# Fitting a nanobody to a bacterial glutaredoxin, one step at a time

The patch of target covered here centres on F45, a helix residue with P41, R44 and L46 around it and the G48–G49 loop beside it. A second area runs from the M1–Q2 end across the strand residues L4, R29, Y57 and V62. The target is a bacterial glutaredoxin, one of a family of small redox proteins. The binder is a nanobody, numbered sequentially along its chain rather than by an antibody scheme.

Nothing here was measured: the structures are computed, and each effect reported rests on how a structure prediction model scored the interface.

Target sequence: MQVLSYGTSWCAQTQLLRRLLDRLGVPYRYVDLETHPEVHPTLRFLTGGRLSHPVVYVGGEVLVEPTPAELERALWRRGYLWW

Starting nanobody: QVQLQESGGGLVQAGGSLTLSCAVSGLTSSINTMGWFRQAPGKEREFVAAIIWSDGSTYYTDSVKGRFTISRDNAKNTVFLQMNSLKPEDTAVYYCAALVLPPAYIDTGEEPYLYWGQGTQVTVSS

Backbone model:
Amino acid sequence: MQVLSYGTSWCAQTQLLRRLLDRLGVPYRYVDLETHPEVHPTLRFLTGGRLSHPVVYVGGEVLVEPTPAELERALWRRGYLWW
Amino acid sequence: QVQLQESGGGLVQAGGSLTLSCAVSGLTSSINTMGWFRQAPGKEREFVAAIIWSDGSTYYTDSVKGRFTISRDNAKNTVFLQMNSLKPEDTAVYYCAALVLPPAYIDTGEEPYLYWGQGTQVTVSS
């Protein structure tokens, strides 16, 4: 059961997705790219060579710069939501 | 677990070519992406090139596009970096890396994990 939110404190989309996860009651870990440079190589591989963010890892599925709707659909698809 | 061993580094004159190899062993079925990073003296480790394991798509940092080619040999579990038209600014320790993602259908609680090789020195003299 692993949801990882990668982003930065200054990125509004990062924080919007975090608030969505909080509102949906989905446990996750936030990884700030400015204070965790050790994850940059992972992000470059996940984003096709760029250090794009936000990125959300949803139990085996990687979402690059998802909209809130895309994140919610992935959470549903992966069994994190039960509507 | 995955183990990576680079080879092929060395000294070459500007304009020359080298081929780096990365031998991959261990549990290779969970590999999502493999690629190369490099670290020049006094600089941070930077992305060079990647190849997506499932479909063979490739990506390159801008400074190497058109000069470097990443490829893989599935039969020998080897990834290559062909480096042509080398410049002194390409001088660095080159690291092979492999990103492992847990299988999507198994909830093990495992996270993405990045394996590194030991590095191989490439030196380009002017």

In the starting model, the binder's T33, F37, F47, A50, A97, L99 and L114 all met the target's F45. Its long CDR3 also reached the second area, where E111 formed a salt bridge with the target's R29. Each step below made two replacements in the current best design, "the parent".

## 1. T33V and E110L

T33, in CDR1, rested against the target's F45. E110, in CDR3, made only slight contact with Q2 and Y57. Binding after these two replacements was predicted to be much weaker, so the parent stayed unchanged. The model gave no reliable placement for the variant, so new contacts can't be read. Losing the negative charge of E110 may have hurt, but the pair can't be separated.

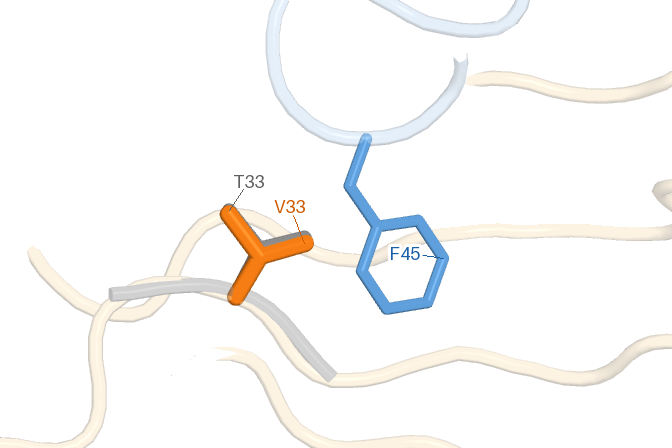
T33V laid onto the earlier design's pose, with the old side chain gray, the new one orange and the target's F45 blue. Here and below, any dashes link polar atoms that lie close in one sampled model; the discussion ignores those that don't recur across predictions.

## 2. G109A and P112K

Both sit in CDR3. G109 grazed the target's M1 and Q2, while P112 packed against L4 and Y57. Versus the parent, the G109A/P112K variant was probably much the weaker binder, and it was dropped. Its pose was too uncertain to show what replaced those contacts. Lysine is longer than proline and charged, which may suit a spot beside L4 and Y57 poorly.

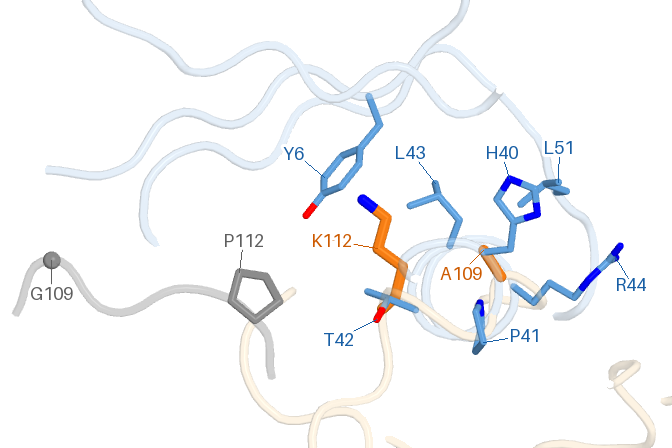
P112K and G109A laid onto the earlier design's pose, near the target's Y6, P41 and R44.

## 3. A98L and P102N

Again both were CDR3 positions. A98 lightly touched the target's F45, and P102 lightly touched Y57 and G60. The A98L/P102N variant's predicted binding to the target outperformed the parent's, and both replacements were carried forward. N102 now had a hydrogen bond to Y57, while L98 still only brushed F45. Asparagine has a polar side chain that can hydrogen-bond and proline doesn't, which may have helped, though A98L came along too.

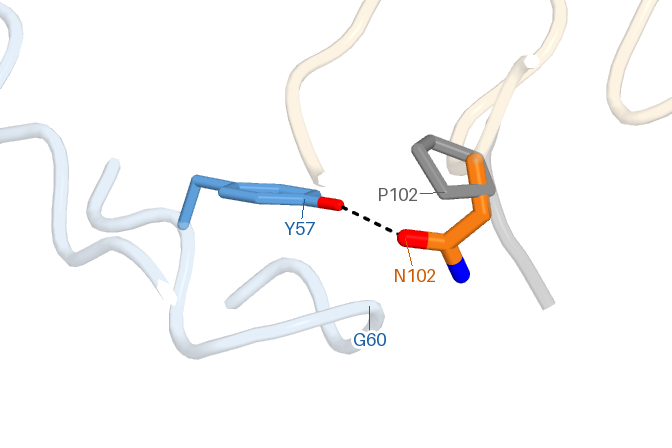
P102N beside the target's Y57 and G60.

## 4. L101V and E110M

In the new parent, L101 packed on the target's V62 and its backbone hydrogen-bonded to Y57. E110 lightly touched M1, Q2 and Y57. In the L101V/E110M variant, the modelled interaction with the target was greatly weakened, and the parent was kept. Yet V101 held both contacts and added G60, and M110 still grazed Q2 and Y57. The contacts alone don't account for so large a drop; the lost charge at 110 is one possible factor.

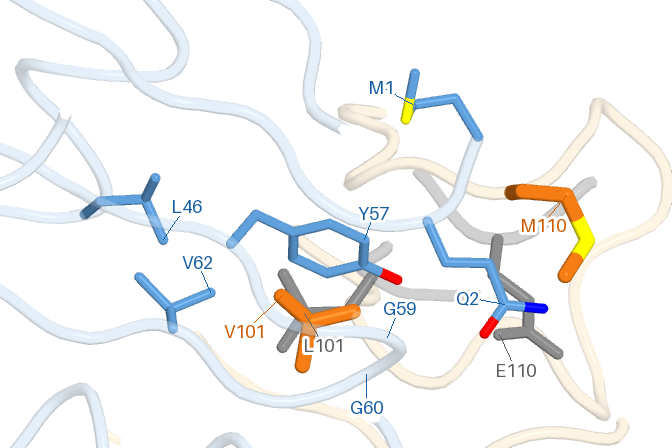
L101V and E110M near the target's M1, Q2, Y57 and V62.

## 5. A50I and T108S

A50, in CDR2, sat against the target's F45, and T108, in CDR3, barely met Q2. Of the two, the parent and the A50I/T108S variant, the better binder of the target was predicted to be the parent, by a wide margin. The parent therefore stood. No trustworthy pose came back for the variant. Isoleucine is much bulkier than alanine, so crowding near F45 is a plausible cause.

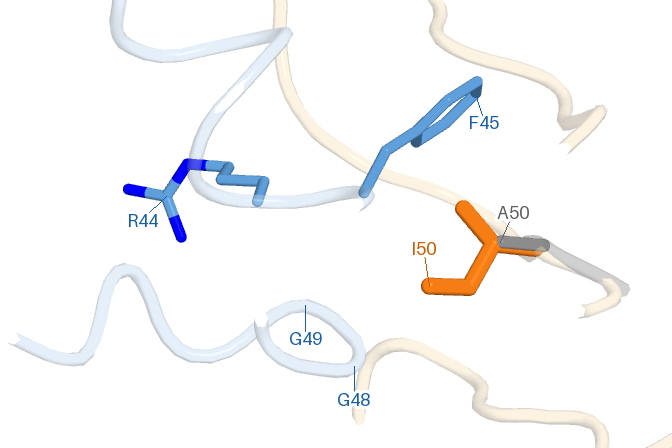
A50I laid onto the earlier design's pose, near the target's R44, F45, G48 and G49.

## 6. E110S and E111P

These CDR3 neighbours were both acidic. E110 had slight contact with the target's M1, Q2 and Y57, and E111 held the salt bridge with R29. Basically, the pair pushed predicted binding sharply downward, and neither replacement was kept. The binder shifted on the target. P111 packed on Q2 and L4 and its backbone hydrogen-bonded to Y6, but S110 had no steady contact. Proline carries no charge, so the salt bridge was gone, a likely part of the loss.

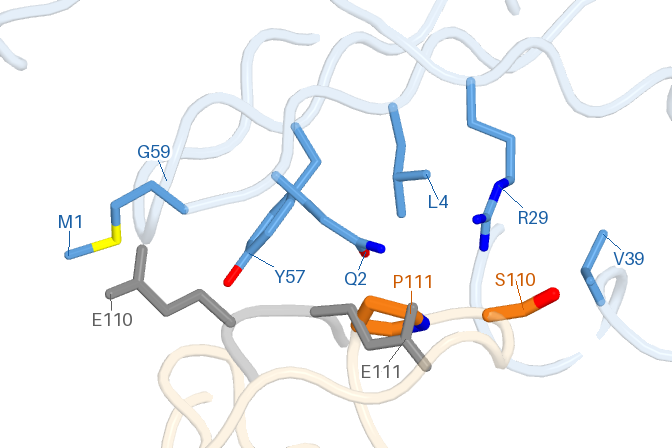
E111P and E110S near the target's M1, Q2, L4 and R29.

## 7. E111D and L114Q

E111 was still paired with the target's R29, and L114, also in CDR3, packed on P41 and F45. Binding after E111D and L114Q was predicted to be much weaker, leaving the parent in place. The variant's position was too poorly defined to give contacts. Aspartate keeps the charge but is shorter, and glutamine puts a polar group where leucine was greasy. Either could have contributed.

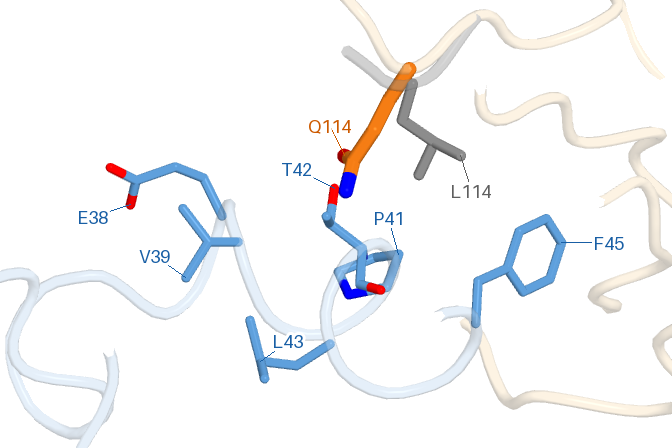
L114Q laid onto the earlier design's pose, near the target's P41, T42 and F45.

## 8. T33S and A97K

Both old residues, T33 in CDR1 and A97 in CDR3, packed against the target's F45. Versus the parent, the T33S/A97K variant was probably the weaker binder by far, and it went no further. The prediction couldn't settle on how it docked. Lysine is long and charged where alanine was small and nonpolar, so A97K looks like a poor match for F45, though T33S can't be excluded.

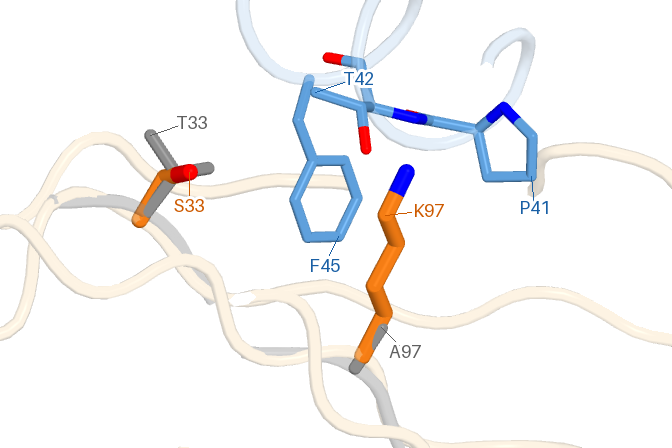
A97K and T33S laid onto the earlier design's pose, near the target's P41, T42 and F45.

## 9. G35L and L101T

G35, in CDR1, has no side chain and just touched the target's F45. L101 packed on V62, with its backbone hydrogen-bonded to Y57. The G35L/L101T variant's predicted binding to the target fell far short of the parent's, so the parent remained. There was no dependable pose to inspect. Leucine adds bulk at 35, while threonine is smaller and more polar than leucine at 101; both are possible causes.

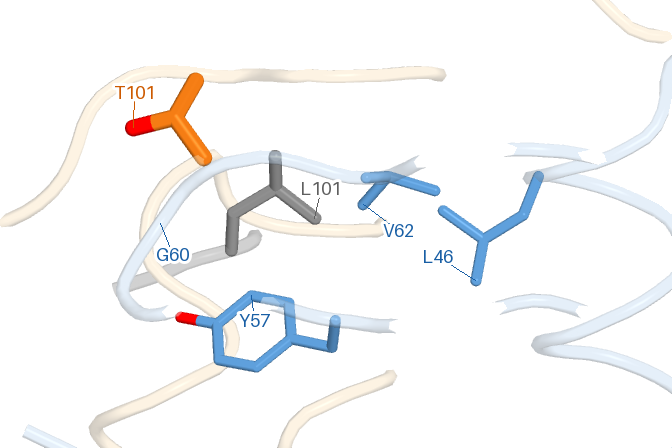
L101T laid onto the earlier design's pose, near the target's L46, Y57, G60 and V62.

## 10. Y59D and L99Y

Y59, in CDR2, packed on the target's G48. L99, in CDR3, packed on F45 and L46. In the Y59D/L99Y variant, the modelled interaction with the target was weakened severely, and the parent was retained. The new contacts couldn't be assigned with confidence. Aspartate swaps a large aromatic ring for a small charged group, and tyrosine is bulkier than leucine, so both spots may have lost their fit.

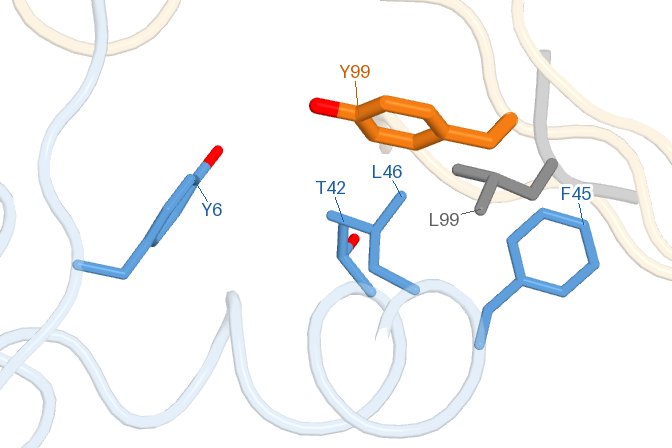
L99Y near the target's Y6, T42, F45 and L46.

## 11. G35F and E110K

G35 made its slight contact with the target's F45, and E110 its light ones with M1, Q2 and Y57. Of the two, the parent and the G35F/E110K variant, the better binder was predicted to be the parent, and clearly so. Neither replacement stayed. The variant had no well-defined placement. Phenylalanine adds a large ring at 35 and lysine reverses the charge at 110, so there are two suspects.

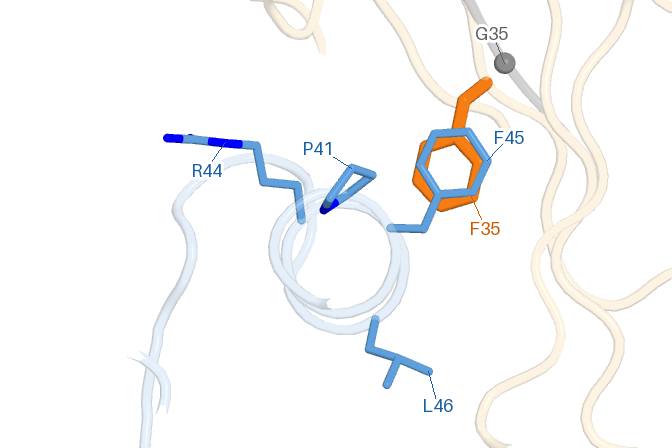
G35F laid onto the earlier design's pose, near the target's P41, R44, F45 and L46.

## 12. G35F and E110T

The same bulky replacement at G35, next to the target's F45, was now paired with a small, uncharged one at E110, near M1, Q2 and Y57. Basically, this combination pushed predicted binding far downward, and the parent was untouched. Once more the docked position was unclear. Added bulk at 35 is a reasonable explanation, but E110T also removed a charge.

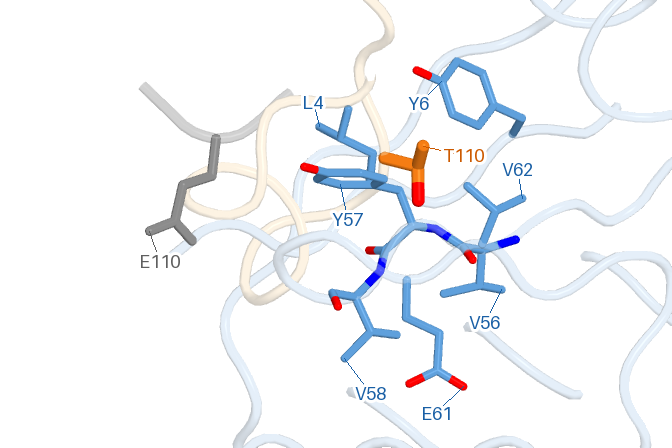
E110T laid onto the earlier design's pose, near the target's L4, Y6, Y57 and V62.

## 13. T108Q and P112Y

T108 barely reached the target's Q2, while P112 packed on Y57. Binding after T108Q and P112Y was predicted to be much weaker, and the parent carried on. No contacts could be read from so uncertain a model. Tyrosine is far larger than proline, so it may not have fitted in the same space.

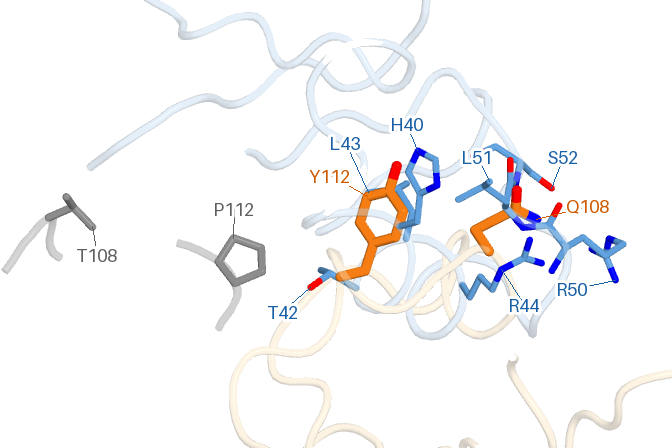
P112Y and T108Q laid onto the earlier design's pose, near the target's T42, R44 and L51.

## 14. T33R and E111L

T33 packed on the target's F45, and E111 was in its salt bridge with R29. Versus the parent, the T33R/E111L variant was probably a much weaker binder, and it was set aside. Its pose was unreliable. Leucine can't form a salt bridge, so losing the partner of R29 is a likely contributor, with T33R as a second unknown.

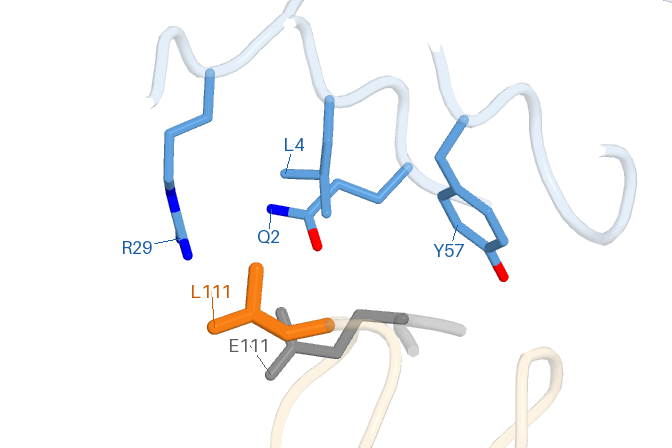
E111L near the target's Q2, L4, R29 and Y57.

## 15. G35E and L99V

G35 lightly touched the target's F45, and L99 packed on F45 and L46. The G35E/L99V variant's predicted binding to the target underperformed the parent's by a large margin, so the parent held. The model offered no firm placement. Glutamate brings both bulk and charge to 35, while valine is smaller than leucine and may fill less of the space at 99.

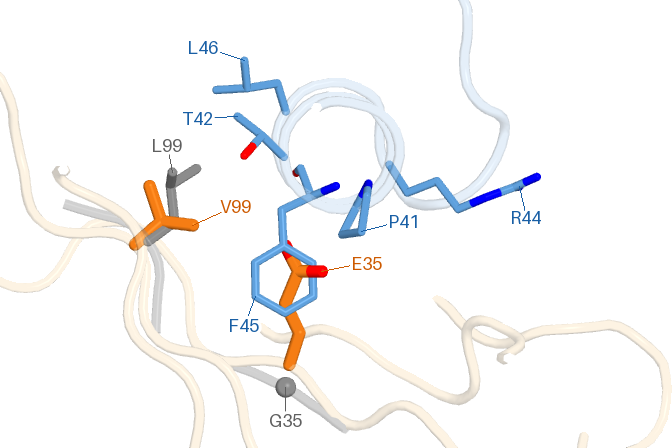
L99V and G35E laid onto the earlier design's pose, near the target's P41, R44, F45 and L46.

## 16. T33P and N102P

T33 packed on the target's F45, and N102 held its hydrogen bond to Y57. In the T33P/N102P variant, the modelled interaction with the target was much weakened, and N102 stayed in the parent. The new arrangement couldn't be resolved. Proline's side chain can't replace asparagine's hydrogen bond, which fits the result, but T33P changed at the same time.

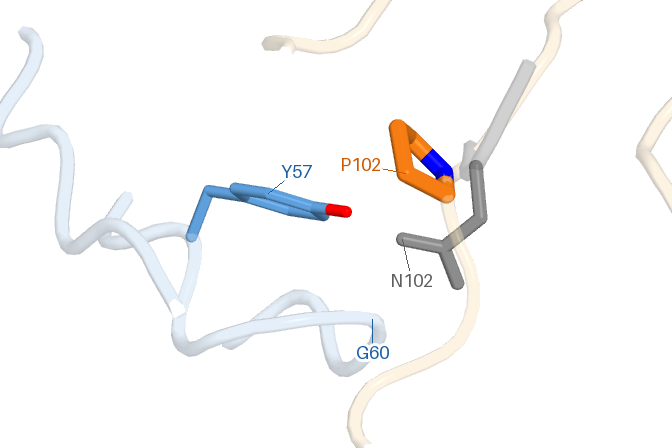
N102P near the target's Y57 and G60.

## 17. N32D and I52K

N32, in CDR1, had no steady contact with the target. I52, in CDR2, slightly touched F45. Of the two, the parent and the N32D/I52K variant, the better binder of the target was predicted to be the variant, and both replacements were carried forward. D32 still had no steady contact, and K52 still only grazed F45. Elsewhere, the unchanged E110 gained a hydrogen bond to the backbone of M1. That may have helped, but the contacts don't show how the replacements brought it about.

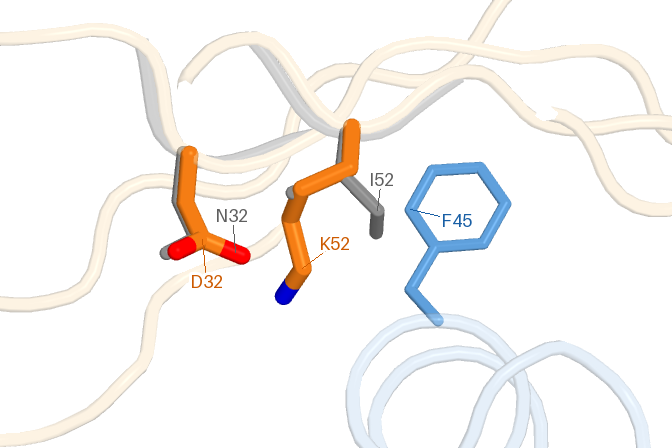
I52K and N32D near the target's F45.

## 18. T33L and E110M

In this newer parent, T33 packed on the target's F45. E110 packed on M1, its side chain hydrogen-bonded to the backbone of M1 and Q2, and its own backbone hydrogen-bonded to Q2. Basically, T33L with E110M pushed predicted binding downward, and the parent was kept. L33 still packed on F45, and F47 gained contact with G48, but M110 had no steady contact. Methionine has no charge and can't replace the glutamate's hydrogen bonds, a likely reason for the loss.

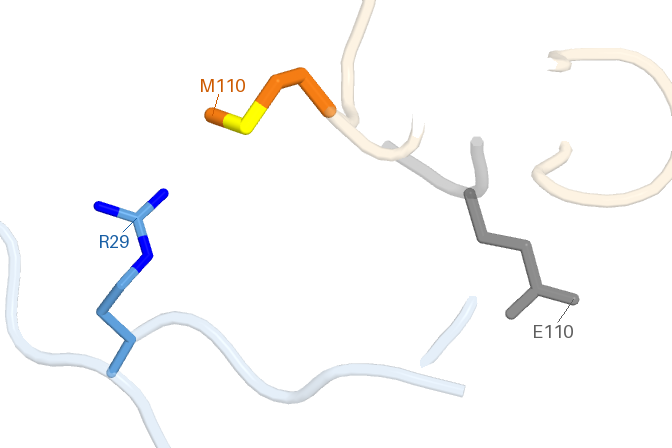
E110M near the target's R29, with the old binder laid onto the new pose.

## 19. G35D and L114M

G35 made slight contact with the target's F45, and L114 packed on P41 and F45. Binding after G35D and L114M was predicted to be much weaker, so the parent stood. The variant's pose was again too doubtful to interpret. Aspartate adds a charged side chain where glycine had none, a plausible problem. Methionine is nonpolar like leucine, so its part is harder to judge.

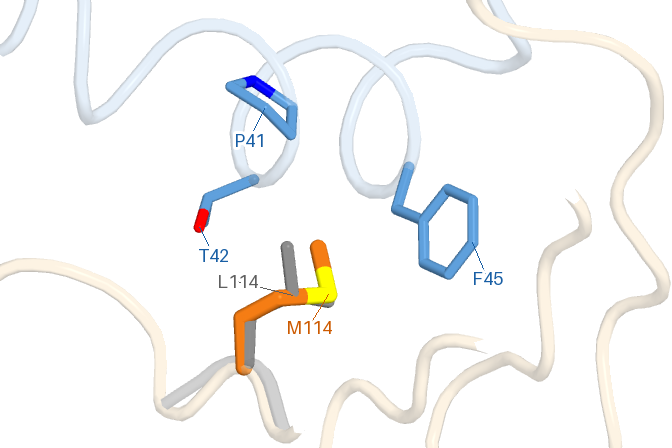
L114M laid onto the earlier design's pose, near the target's P41, T42 and F45.

## The best design and what this target wants

The overall best was the parent left by step 17, carrying N32D, I52K, A98L and P102N. It was predicted to bind far better than the start, with moderate confidence in its interface.

Final nanobody: QVQLQESGGGLVQAGGSLTLSCAVSGLTSSIDTMGWFRQAPGKEREFVAAIKWSDGSTYYTDSVKGRFTISRDNAKNTVFLQMNSLKPEDTAVYYCALLVLNPAYIDTGEEPYLYWGQGTQVTVSS

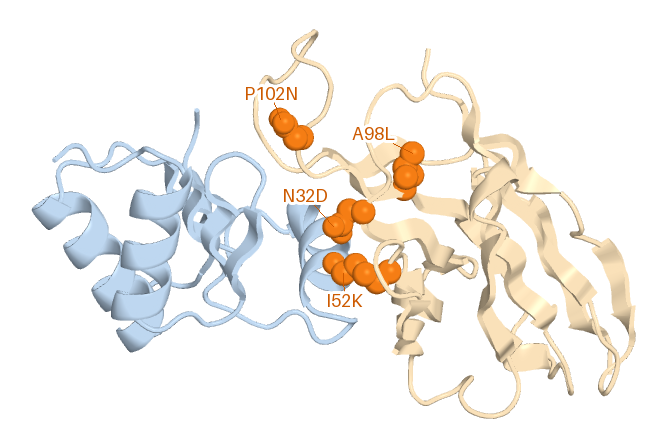
The whole final complex, with the target pale blue, the binder pale orange and the side chains that differ from the start as orange spheres.

The predictions favor a compact, mostly nonpolar surface around the target's F45. On the binder, F37, F47, A50, A97, L99 and L114 supply it, with T33 alongside. Small residues seem to suit 50 and 97, and leucine suits 99 and 114. Glycine looks best at 35, since all four side chains tried there went with large predicted losses. T33 also lost out in every swap, whether small, large or charged, and its contact with F45 doesn't explain why.

At the other end, the predictions favor acidic residues. E111 pairs with R29, and even the shorter aspartate came with a loss. E110 reaches M1 and Q2 in the final model, and every uncharged or positive replacement there did worse. Between these areas, N102 hydrogen-bonds to Y57, L101 packs on V62, and P112 sits on Y57, where both larger residues fared badly.

The predictions advise against bulk at 35 or 50, lysine at 97, and loss of the acids at 110 and 111. Every step changed two residues, so these are patterns across pairs, not proof for any single replacement.